Mutations at the interface of an antibody Fv with a DUF1064 protein

The target was a DUF1064 domain-containing protein from Metabacillus, possibly a single domain of it: MKILKLSKKAYKQYTTTVKGNEDTDMDQVARKLTRNIQIVKEKVERHKWMKEKLIHESMFWTTYCYGDLHIKVWNGKVIRVKNFQGDNEFEFFVPKRRYEQISKQLRIEGYEKKFSRKKNNRKFV

The starting Fv, with heavy (HC) and light (LC) chains each numbered sequentially, was: VH: EVQLVESGGGLVQPGGSLRLSCAASGFSISKYIIHWVRQAPGKGLEWVASIDLFDGLTSYADSVKGRFTISADTSKNTAYLQMNSLRAEDTAVYYCARDPELGFFPPSMSLAYWGQGTLVTVSS VL: DIQMTQSPSSLSASVGDRVTITCRASQSVYSYLAWYQQKPGKAPKLLIYSASSLQSGVPSRFSGSRSGTDFTLTISSLQPEDFATYYCQQGYYGPLTFGQGTKVEIK

The predicted pose of the binder on its target:
Amino acid sequence: MKILKLSKKAYKQYTTTVKGNEDTDMDQVARKLTRNIQIVKEKVERHKWMKEKLIHESMFWTTYCYGDLHIKVWNGKVIRVKNFQGDNEFEFFVPKRRYEQISKQLRIEGYEKKFSRKKNNRKFV
Amino acid sequence: EVQLVESGGGLVQPGGSLRLSCAASGFSISKYIIHWVRQAPGKGLEWVASIDLFDGLTSYADSVKGRFTISADTSKNTAYLQMNSLRAEDTAVYYCARDPELGFFPPSMSLAYWGQGTLVTVSS
Amino acid sequence: DIQMTQSPSSLSASVGDRVTITCRASQSVYSYLAWYQQKPGKAPKLLIYSASSLQSGVPSRFSGSRSGTDFTLTISSLQPEDFATYYCQQGYYGPLTFGQGTKVEIK
Repeated sequence: MKILKLSKKAYKQYTTTVKGNEDTDMDQVARKLTRNIQIVKEKVERHKWMKEKLIHESMFWTTYCYGDLHIKVWNGKVIRVKNFQGDNEFEFFVPKRRYEQISKQLRIEGYEKKFSRKKNNRKFV
Repeated sequence: EVQLVESGGGLVQPGGSLRLSCAASGFSISKYIIHWVRQAPGKGLEWVASIDLFDGLTSYADSVKGRFTISADTSKNTAYLQMNSLRAEDTAVYYCARDPELGFFPPSMSLAYWGQGTLVTVSS
Repeated sequence: DIQMTQSPSSLSASVGDRVTITCRASQSVYSYLAWYQQKPGKAPKLLIYSASSLQSGVPSRFSGSRSGTDFTLTISSLQPEDFATYYCQQGYYGPLTFGQGTKVEIK
């Protein structure tokens, strides 16, 4: 899974509008946005009728709609981000297990693979 | 109010060059996509080039790639079309046009505002 | 490139007639389709955007619809000011492309 590049403007937009990310660094924001886009792509792959709602293509860029978080991408780079802050009835379901798997694959903070004492202690019994 | 005014058209010989201007008022060009669309006499509409100045992205029709350059000067709120190596088939009225507001929803890429056009004639 | 094929290329109609113009995309453009009206010596005027949304200031007798890759502009009761050439335009993929135009003339 290739981590998208991130513009300074999109970084500022993300950290000022996405709660809990005010101090998230540029590398981690790029990984989080890559996760969001991957989930949109997978949802459209399973439910192709959703493409018109969730992926908007143009002569310049592609916009991915992760619920109210809209992510504009050009040439492998996130160039703009807007968070509409959800006031609509339309639901964007995020599969929790897939979200966690992608988070670990992308080494997002709080989801990095770490050895657990419980896992290492499973040899008892 | 939104206005677009084209200028710089005229008569030019094949192989010549011309620069068209699109002076904008009532909005900042840095927030929108500006398009050039041309219409040969008695013919239909043909898209030529577009610029998103905010991101520095440009796009060109295959018929003009390598010969035409779209650009802008935000201090003058003006877009430009530099036309080089002109051919007889480039003879047309050239319009500049603006899409709807460039928000985070993709624009419809519809041309809500148009200038009056400027005529370019390429003839020996 | 996405080709837009309009039909008919011209039609004759009387004031009060219902007029239908069709535009077909060579591949899916979803709802990224616009309709323009152009009178001689004037710039085109946007009528319909996003396949079916009426532009501000455009009379309600104009409407647009989509069925797959087929798009329709309808004028429910033609008025004297509606005699013009009409163009469709896709804005989804690659270069913006226009239909060839449909000239609506007085019968």

All structures and outcomes were predicted rather than measured, and real binding may differ.

The first variant combined HC Ile33→Tyr, HC Asp55→Val and LC Tyr92→Lys. HC Ile33 had rested on target Phe60, HC Asp55 had touched target Ile79 and formed a salt bridge with target Arg80, and LC Tyr92 had hydrogen-bonded to target Glu57. It was predicted to bind worse than the starting design, which remained the baseline. No reliable pose emerged; valine cannot form the salt bridge, but any of the mutations could have been responsible.

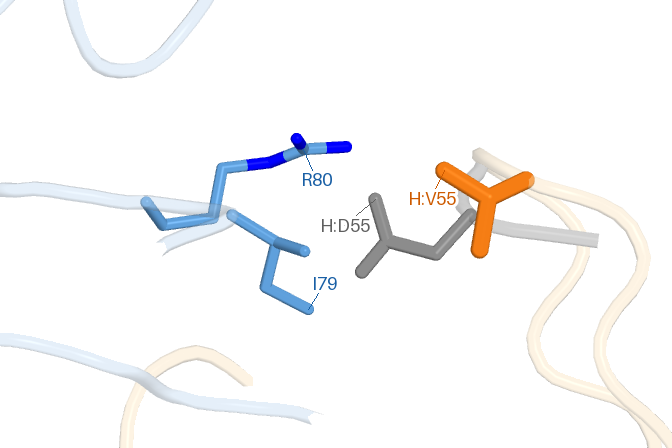
HC Asp55→Val is overlaid on the earlier pose near target Ile79 and Arg80, with the old side chain gray, the new one orange and target residues blue. In every panel, a dashed line is a polar contact in that particular model; the text goes by what most predictions agree on, which may be fewer bonds.

HC Asp52→Phe and HC Met109→Leu altered two neighbors of target Phe60, the methionine also reaching target Trp61. Predicted affinity decreased. The variant could not be placed with confidence, so crowding of these rings by the added phenylalanine was only a possibility.

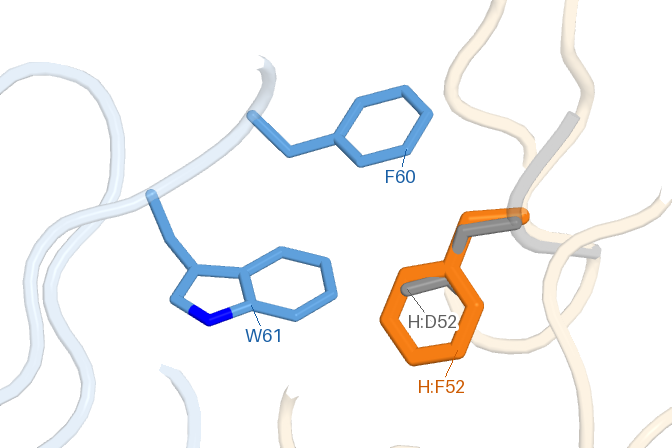
HC Asp52→Phe is overlaid on the earlier pose beside target Phe60 and Trp61.

HC Phe54→Met replaced a ring lying against target Lys9 and Arg80, while HC Asp55→Arg reversed the charge paired with that arginine. This variant was predicted to bind worse. Its contacts were uncertain, although repulsion between the two arginines was a plausible cause.

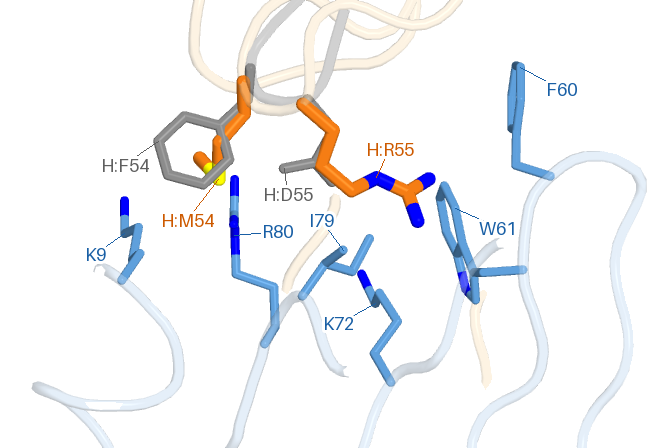
HC Phe54→Met and Asp55→Arg are overlaid on the earlier pose near target Lys9, Lys72 and Arg80.

LC Tyr30→Leu and LC Ser31→Gly both faced target Glu52, which the tyrosine had packed against and the serine had hydrogen-bonded. The pair lowered predicted affinity and left no dependable pose. Glycine lacks a hydroxyl and may also have loosened the loop.

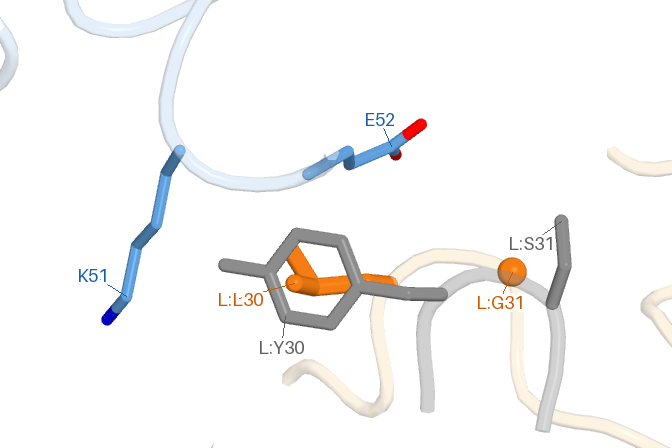
LC Tyr30→Leu and Ser31→Gly are shown with target Lys51 and Glu52.

HC Asp55→Gly was paired with HC Leu57→Thr. The aspartate had bridged to target Arg80, and the leucine had lain against target Phe60 and Trp74. Binding was predicted to be worse. Although the complex was poorly defined, the smaller residues probably offered less in both charge pairing and hydrophobic cover.

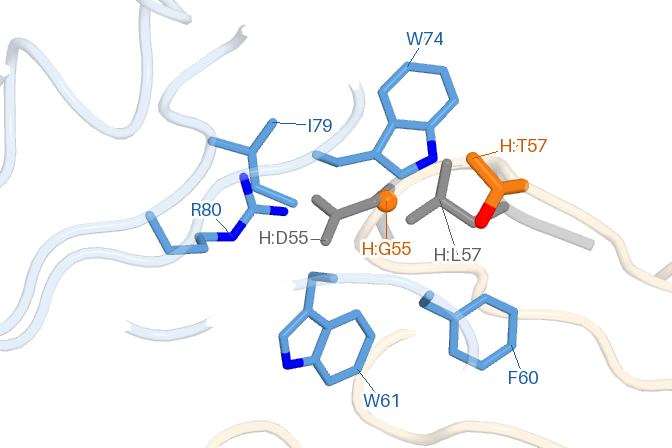
HC Asp55→Gly and Leu57→Thr are overlaid on the earlier pose near target Phe60, Trp74 and Arg80.

The next variant carried HC Gly103→Ala, HC Phe105→Leu and LC Tyr30→Arg. The original residues had, respectively, grazed target Lys72, contacted target Phe84 and leaned on target Glu52. Predicted affinity decreased. With no trustworthy pose, the contacts could not explain why.

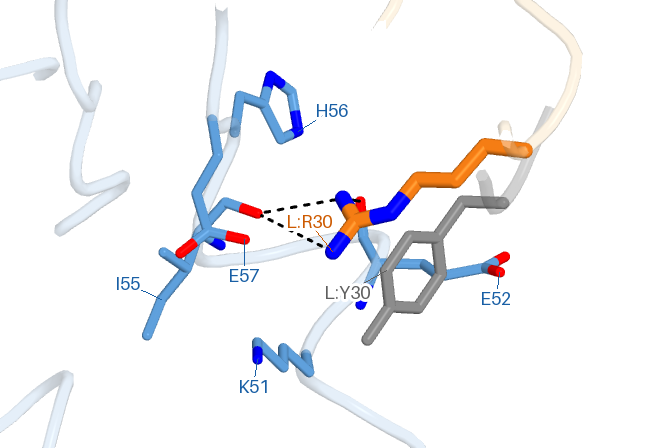
LC Tyr30→Arg is shown with target Lys51, Glu52 and Glu57.

HC Pro106→Ile changed a CDR-H3 residue resting on target His56, and LC Tyr93→Pro changed a CDR-L3 residue with no consistent target contact. The variant was predicted to bind better and became the baseline. HC Ile106 still met target His56, and LC Pro93 now packed against target Glu57. Backbone hydrogen bonds appeared between HC Phe104 and target Lys72 and between HC Phe105 and target Thr63. Proline restricts the backbone, so removing one and adding another may have let both loops settle against the target, though neither mutation was tested alone.

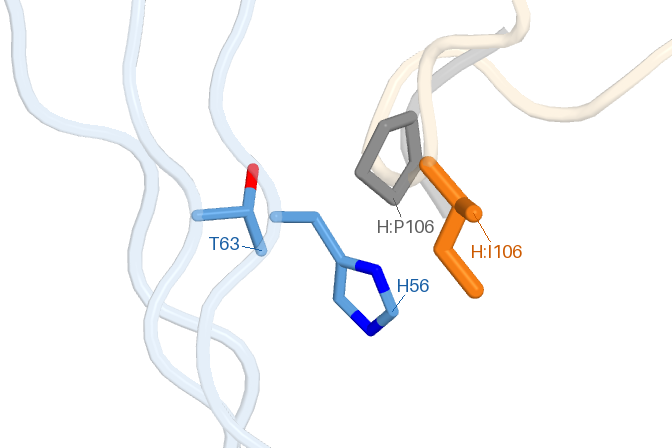
HC Pro106→Ile is shown with target His56 and Thr63.

Onto this baseline came HC Ser59→Ile, HC Phe104→Leu and LC Ser31→Trp. HC Ser59 had sat against target Met59 and Phe60, HC Phe104 had made the backbone bond with target Lys72, and LC Ser31 had hydrogen-bonded to target Glu52. Predicted affinity decreased sharply, and no reliable arrangement was found. One or both serine sites may have had too little room for a bulky replacement.

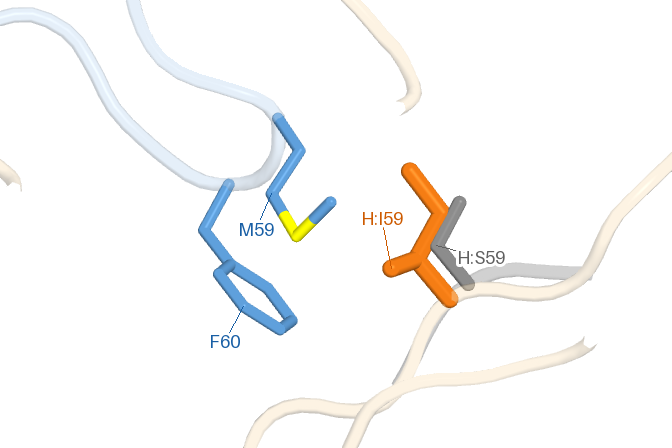
HC Ser59→Ile is shown with target Met59 and Phe60.

HC Ser50→Val and HC Pro107→Gln replaced a serine touching target Met59 and Phe60 and a proline touching target Ser58 and Trp61. The result was predicted to bind far worse. Its pose was uncertain, but branched valine may have crowded a close fit, or glutamine may have relaxed a useful bend in CDR-H3.

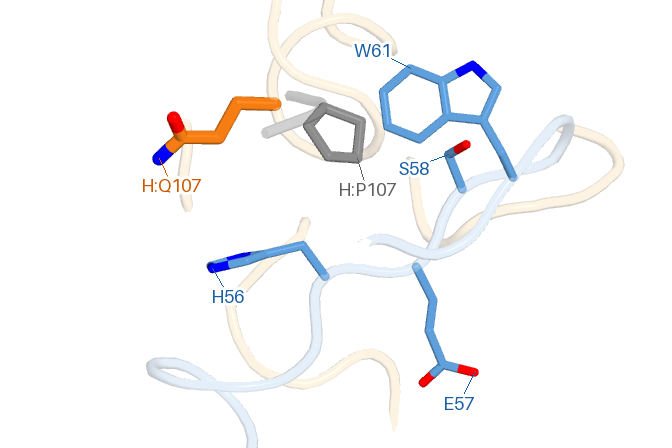
HC Pro107→Gln is overlaid on the earlier pose near target Ser58 and Trp61.

HC Phe54→Glu, HC Gly103→Thr and HC Phe104→Ser were introduced together. HC Phe54 had met target Arg80 through packing and a backbone hydrogen bond, HC Gly103 had lacked a steady partner, and HC Phe104 had bonded to target Lys72. Predicted affinity increased, and all three mutations were carried forward. HC Glu54 kept the earlier contacts and added a salt bridge to target Arg80, while HC Thr103 and Ser104 only brushed target Trp61 and Lys72. The backbones of LC Pro93 and target Met59 also formed a hydrogen bond. An additional acid plausibly suited this basic patch, but its share of the gain was unknown.

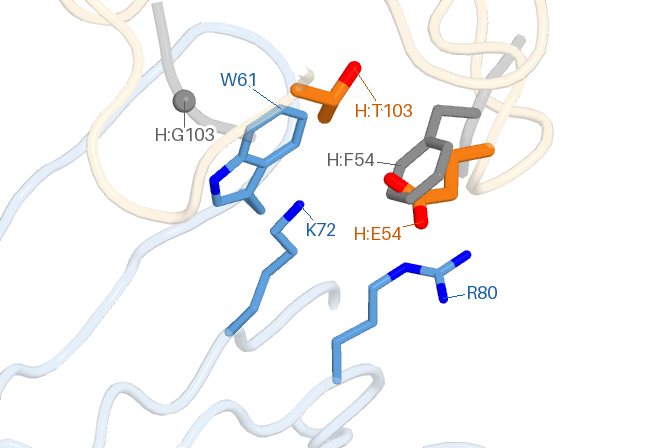
HC Phe54→Glu and Gly103→Thr are shown with target Trp61, Lys72 and Arg80.

HC Leu102→Pro, at a position without lasting target contact, accompanied LC Tyr32→Lys, where the tyrosine had hydrogen-bonded to target His56. This variant was predicted to bind better and replaced the baseline. Neither new residue held a steady contact, but target Trp61 gained packing from HC Leu57 and Thr103 and a backbone hydrogen bond with HC Phe105. The HC Glu54 salt bridge disappeared, as did the hydrogen bonds from LC Tyr92 to target Glu57 and from LC Pro93 to target Met59. A closer fit around the tryptophan, perhaps shaped by the new proline, may have outweighed these losses.

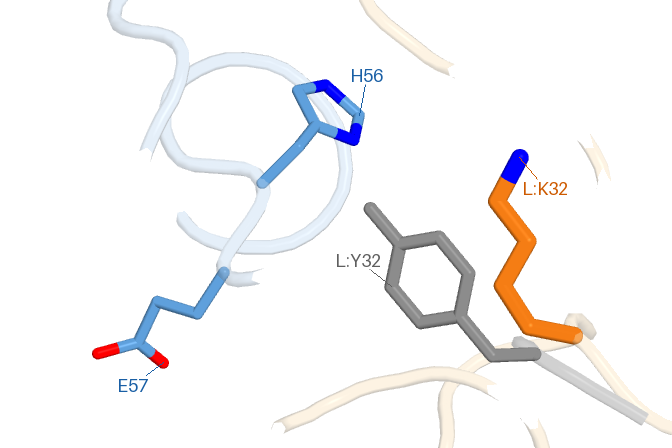
LC Tyr32→Lys is shown with target His56 and Glu57.

HC Asp55→Glu lengthened an acid that by now bridged target Lys72 and Arg80, and HC Ser104→Phe restored a ring where serine had skimmed target Trp61 and Lys72. Predicted affinity fell. HC Glu55 kept both salt bridges and HC Phe104 regained its backbone bond, but HC Leu57 left target Trp61 and HC Ile106 left target Thr63. LC Tyr92 also lost contact with target His56, although the LC recovered hydrogen bonds to target Glu52 and Glu57. Preserving charge and adding hydrogen bonds apparently did not compensate for disturbed packing.

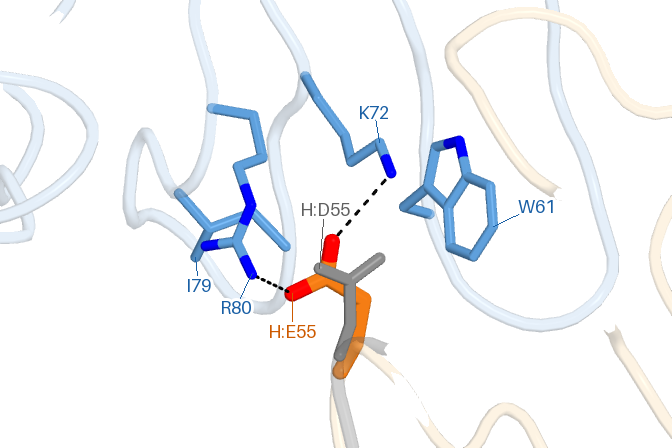
HC Asp55→Glu is shown with target Trp61, Lys72, Ile79 and Arg80.

HC Asp55→Phe replaced the same acid, while HC Phe105→Leu replaced a ring nestled among target Thr63, His70, Lys72, Arg80, Val81 and Lys82. The variant was predicted to bind worse. HC Phe55 packed against target Ile79 and Arg80 without salt bridges, and HC Leu105 made only glancing contacts, losing the backbone bonds to target Trp61 and Thr63. HC Glu54 gained salt bridges to target Lys9 and Arg80, seemingly too little to offset the missing aspartate and ring.

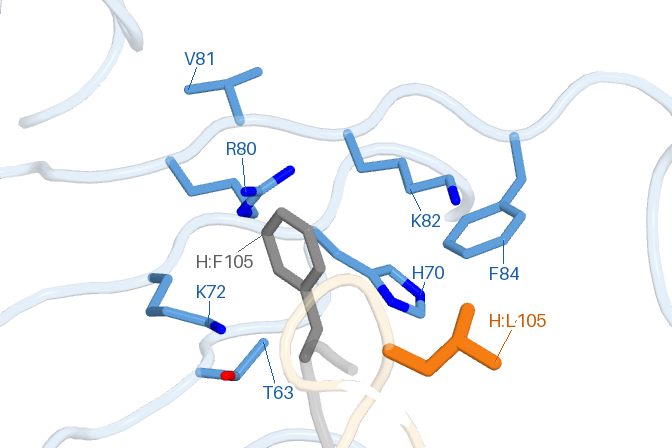
HC Phe105→Leu is shown with target Thr63, His70, Lys72, Lys82 and Phe84.

LC Tyr92→Ala and LC Gly94→Pro altered CDR-L3, where the tyrosine had lain along target His56, Glu57 and Ser58 and the glycine had bonded to the backbone of target Glu57. A decrease in predicted affinity followed. LC Ala92 scarcely reached the target, and LC Pro94 touched target Met59 but lost the hydrogen bond. HC Ile106 and Met109 also lost some packing. Alanine's small surface and proline's lack of an amide hydrogen were both plausible causes.

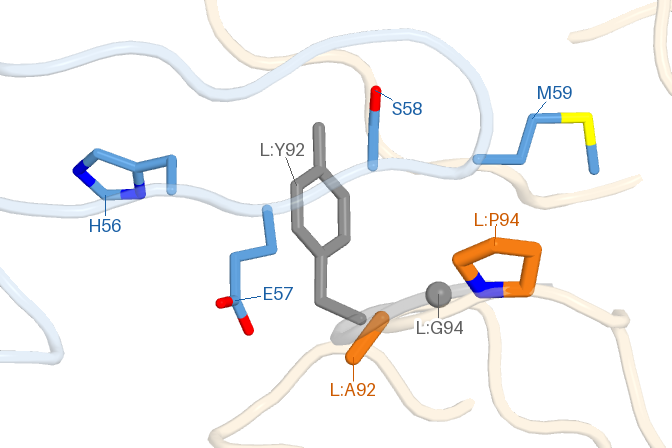
LC Tyr92→Ala and Gly94→Pro are shown with target His56, Glu57, Ser58 and Met59.

HC Ser59→Leu and LC Tyr30→His changed the serine beside target Met59 and Phe60 and the tyrosine beside target Lys51 and Glu52. Together they were predicted to worsen binding. Both new residues kept those partners, but target Trp61 lost its contact with HC Leu57 and its bond with HC Phe105, and HC Asp55 no longer packed against target Arg80. As with isoleucine earlier, extra bulk at HC position 59 may have displaced neighboring contacts.

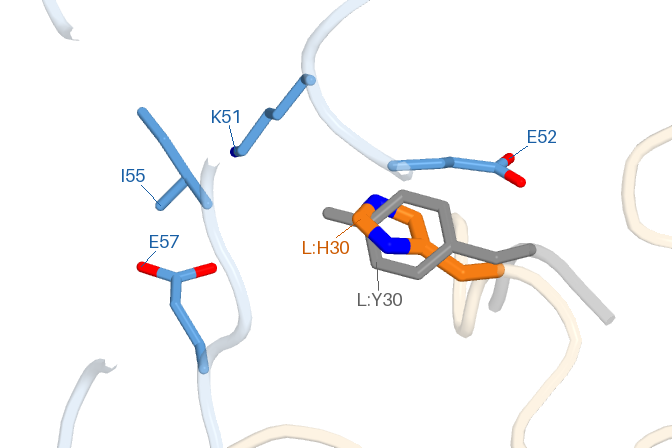
LC Tyr30→His is shown with target Lys51, Glu52, Ile55 and Glu57.

The best design therefore carried HC Phe54→Glu, Leu102→Pro, Gly103→Thr, Phe104→Ser and Pro106→Ile, with LC Tyr32→Lys and Tyr93→Pro. It had a confidently modelled interface and was predicted to bind far better than the starting Fv.

Its sequence was: VH: EVQLVESGGGLVQPGGSLRLSCAASGFSISKYIIHWVRQAPGKGLEWVASIDLEDGLTSYADSVKGRFTISADTSKNTAYLQMNSLRAEDTAVYYCARDPEPTSFIPSMSLAYWGQGTLVTVSS VL: DIQMTQSPSSLSASVGDRVTITCRASQSVYSKLAWYQQKPGKAPKLLIYSASSLQSGVPSRFSGSRSGTDFTLTISSLQPEDFATYYCQQGYPGPLTFGQGTKVEIK

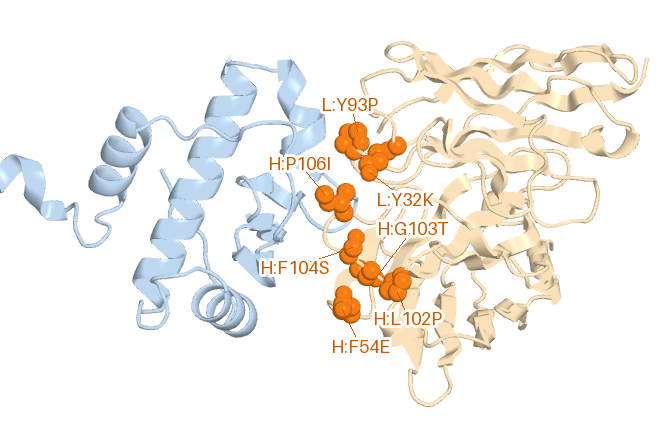
The final complex is shown with the target pale blue, the binder pale orange and the side chains that differ from the start as orange spheres.

Overall, the predictions favored a binder that closely enclosed the hydrophobic target loop of Met59, Phe60 and Trp61. HC Ile33, Trp47, Leu57, Thr103, Pro107 and Met109 and LC Leu96 supplied a largely nonpolar lining, with small serines at HC positions 50 and 59. On the adjoining target strands, the preferred partners were a short acid at HC 55 for target Lys72 and Arg80, an aromatic ring at HC 105, and an aliphatic side chain at HC 106. Along the target stretch from Lys51 to Ser58, the best design retained tyrosines at LC 30 and 92, a glycine at LC 94 for backbone pairing, and LC Arg66 opposite target Glu52.

The predictions disfavored variants that enlarged the two HC serines or replaced HC Asp55, Phe105 or Pro107, or LC Tyr30 or Tyr92. Gains came instead with changes at neighboring loop positions that left these residues in place. Because every variant combined mutations, the preference at any single position remained an inference.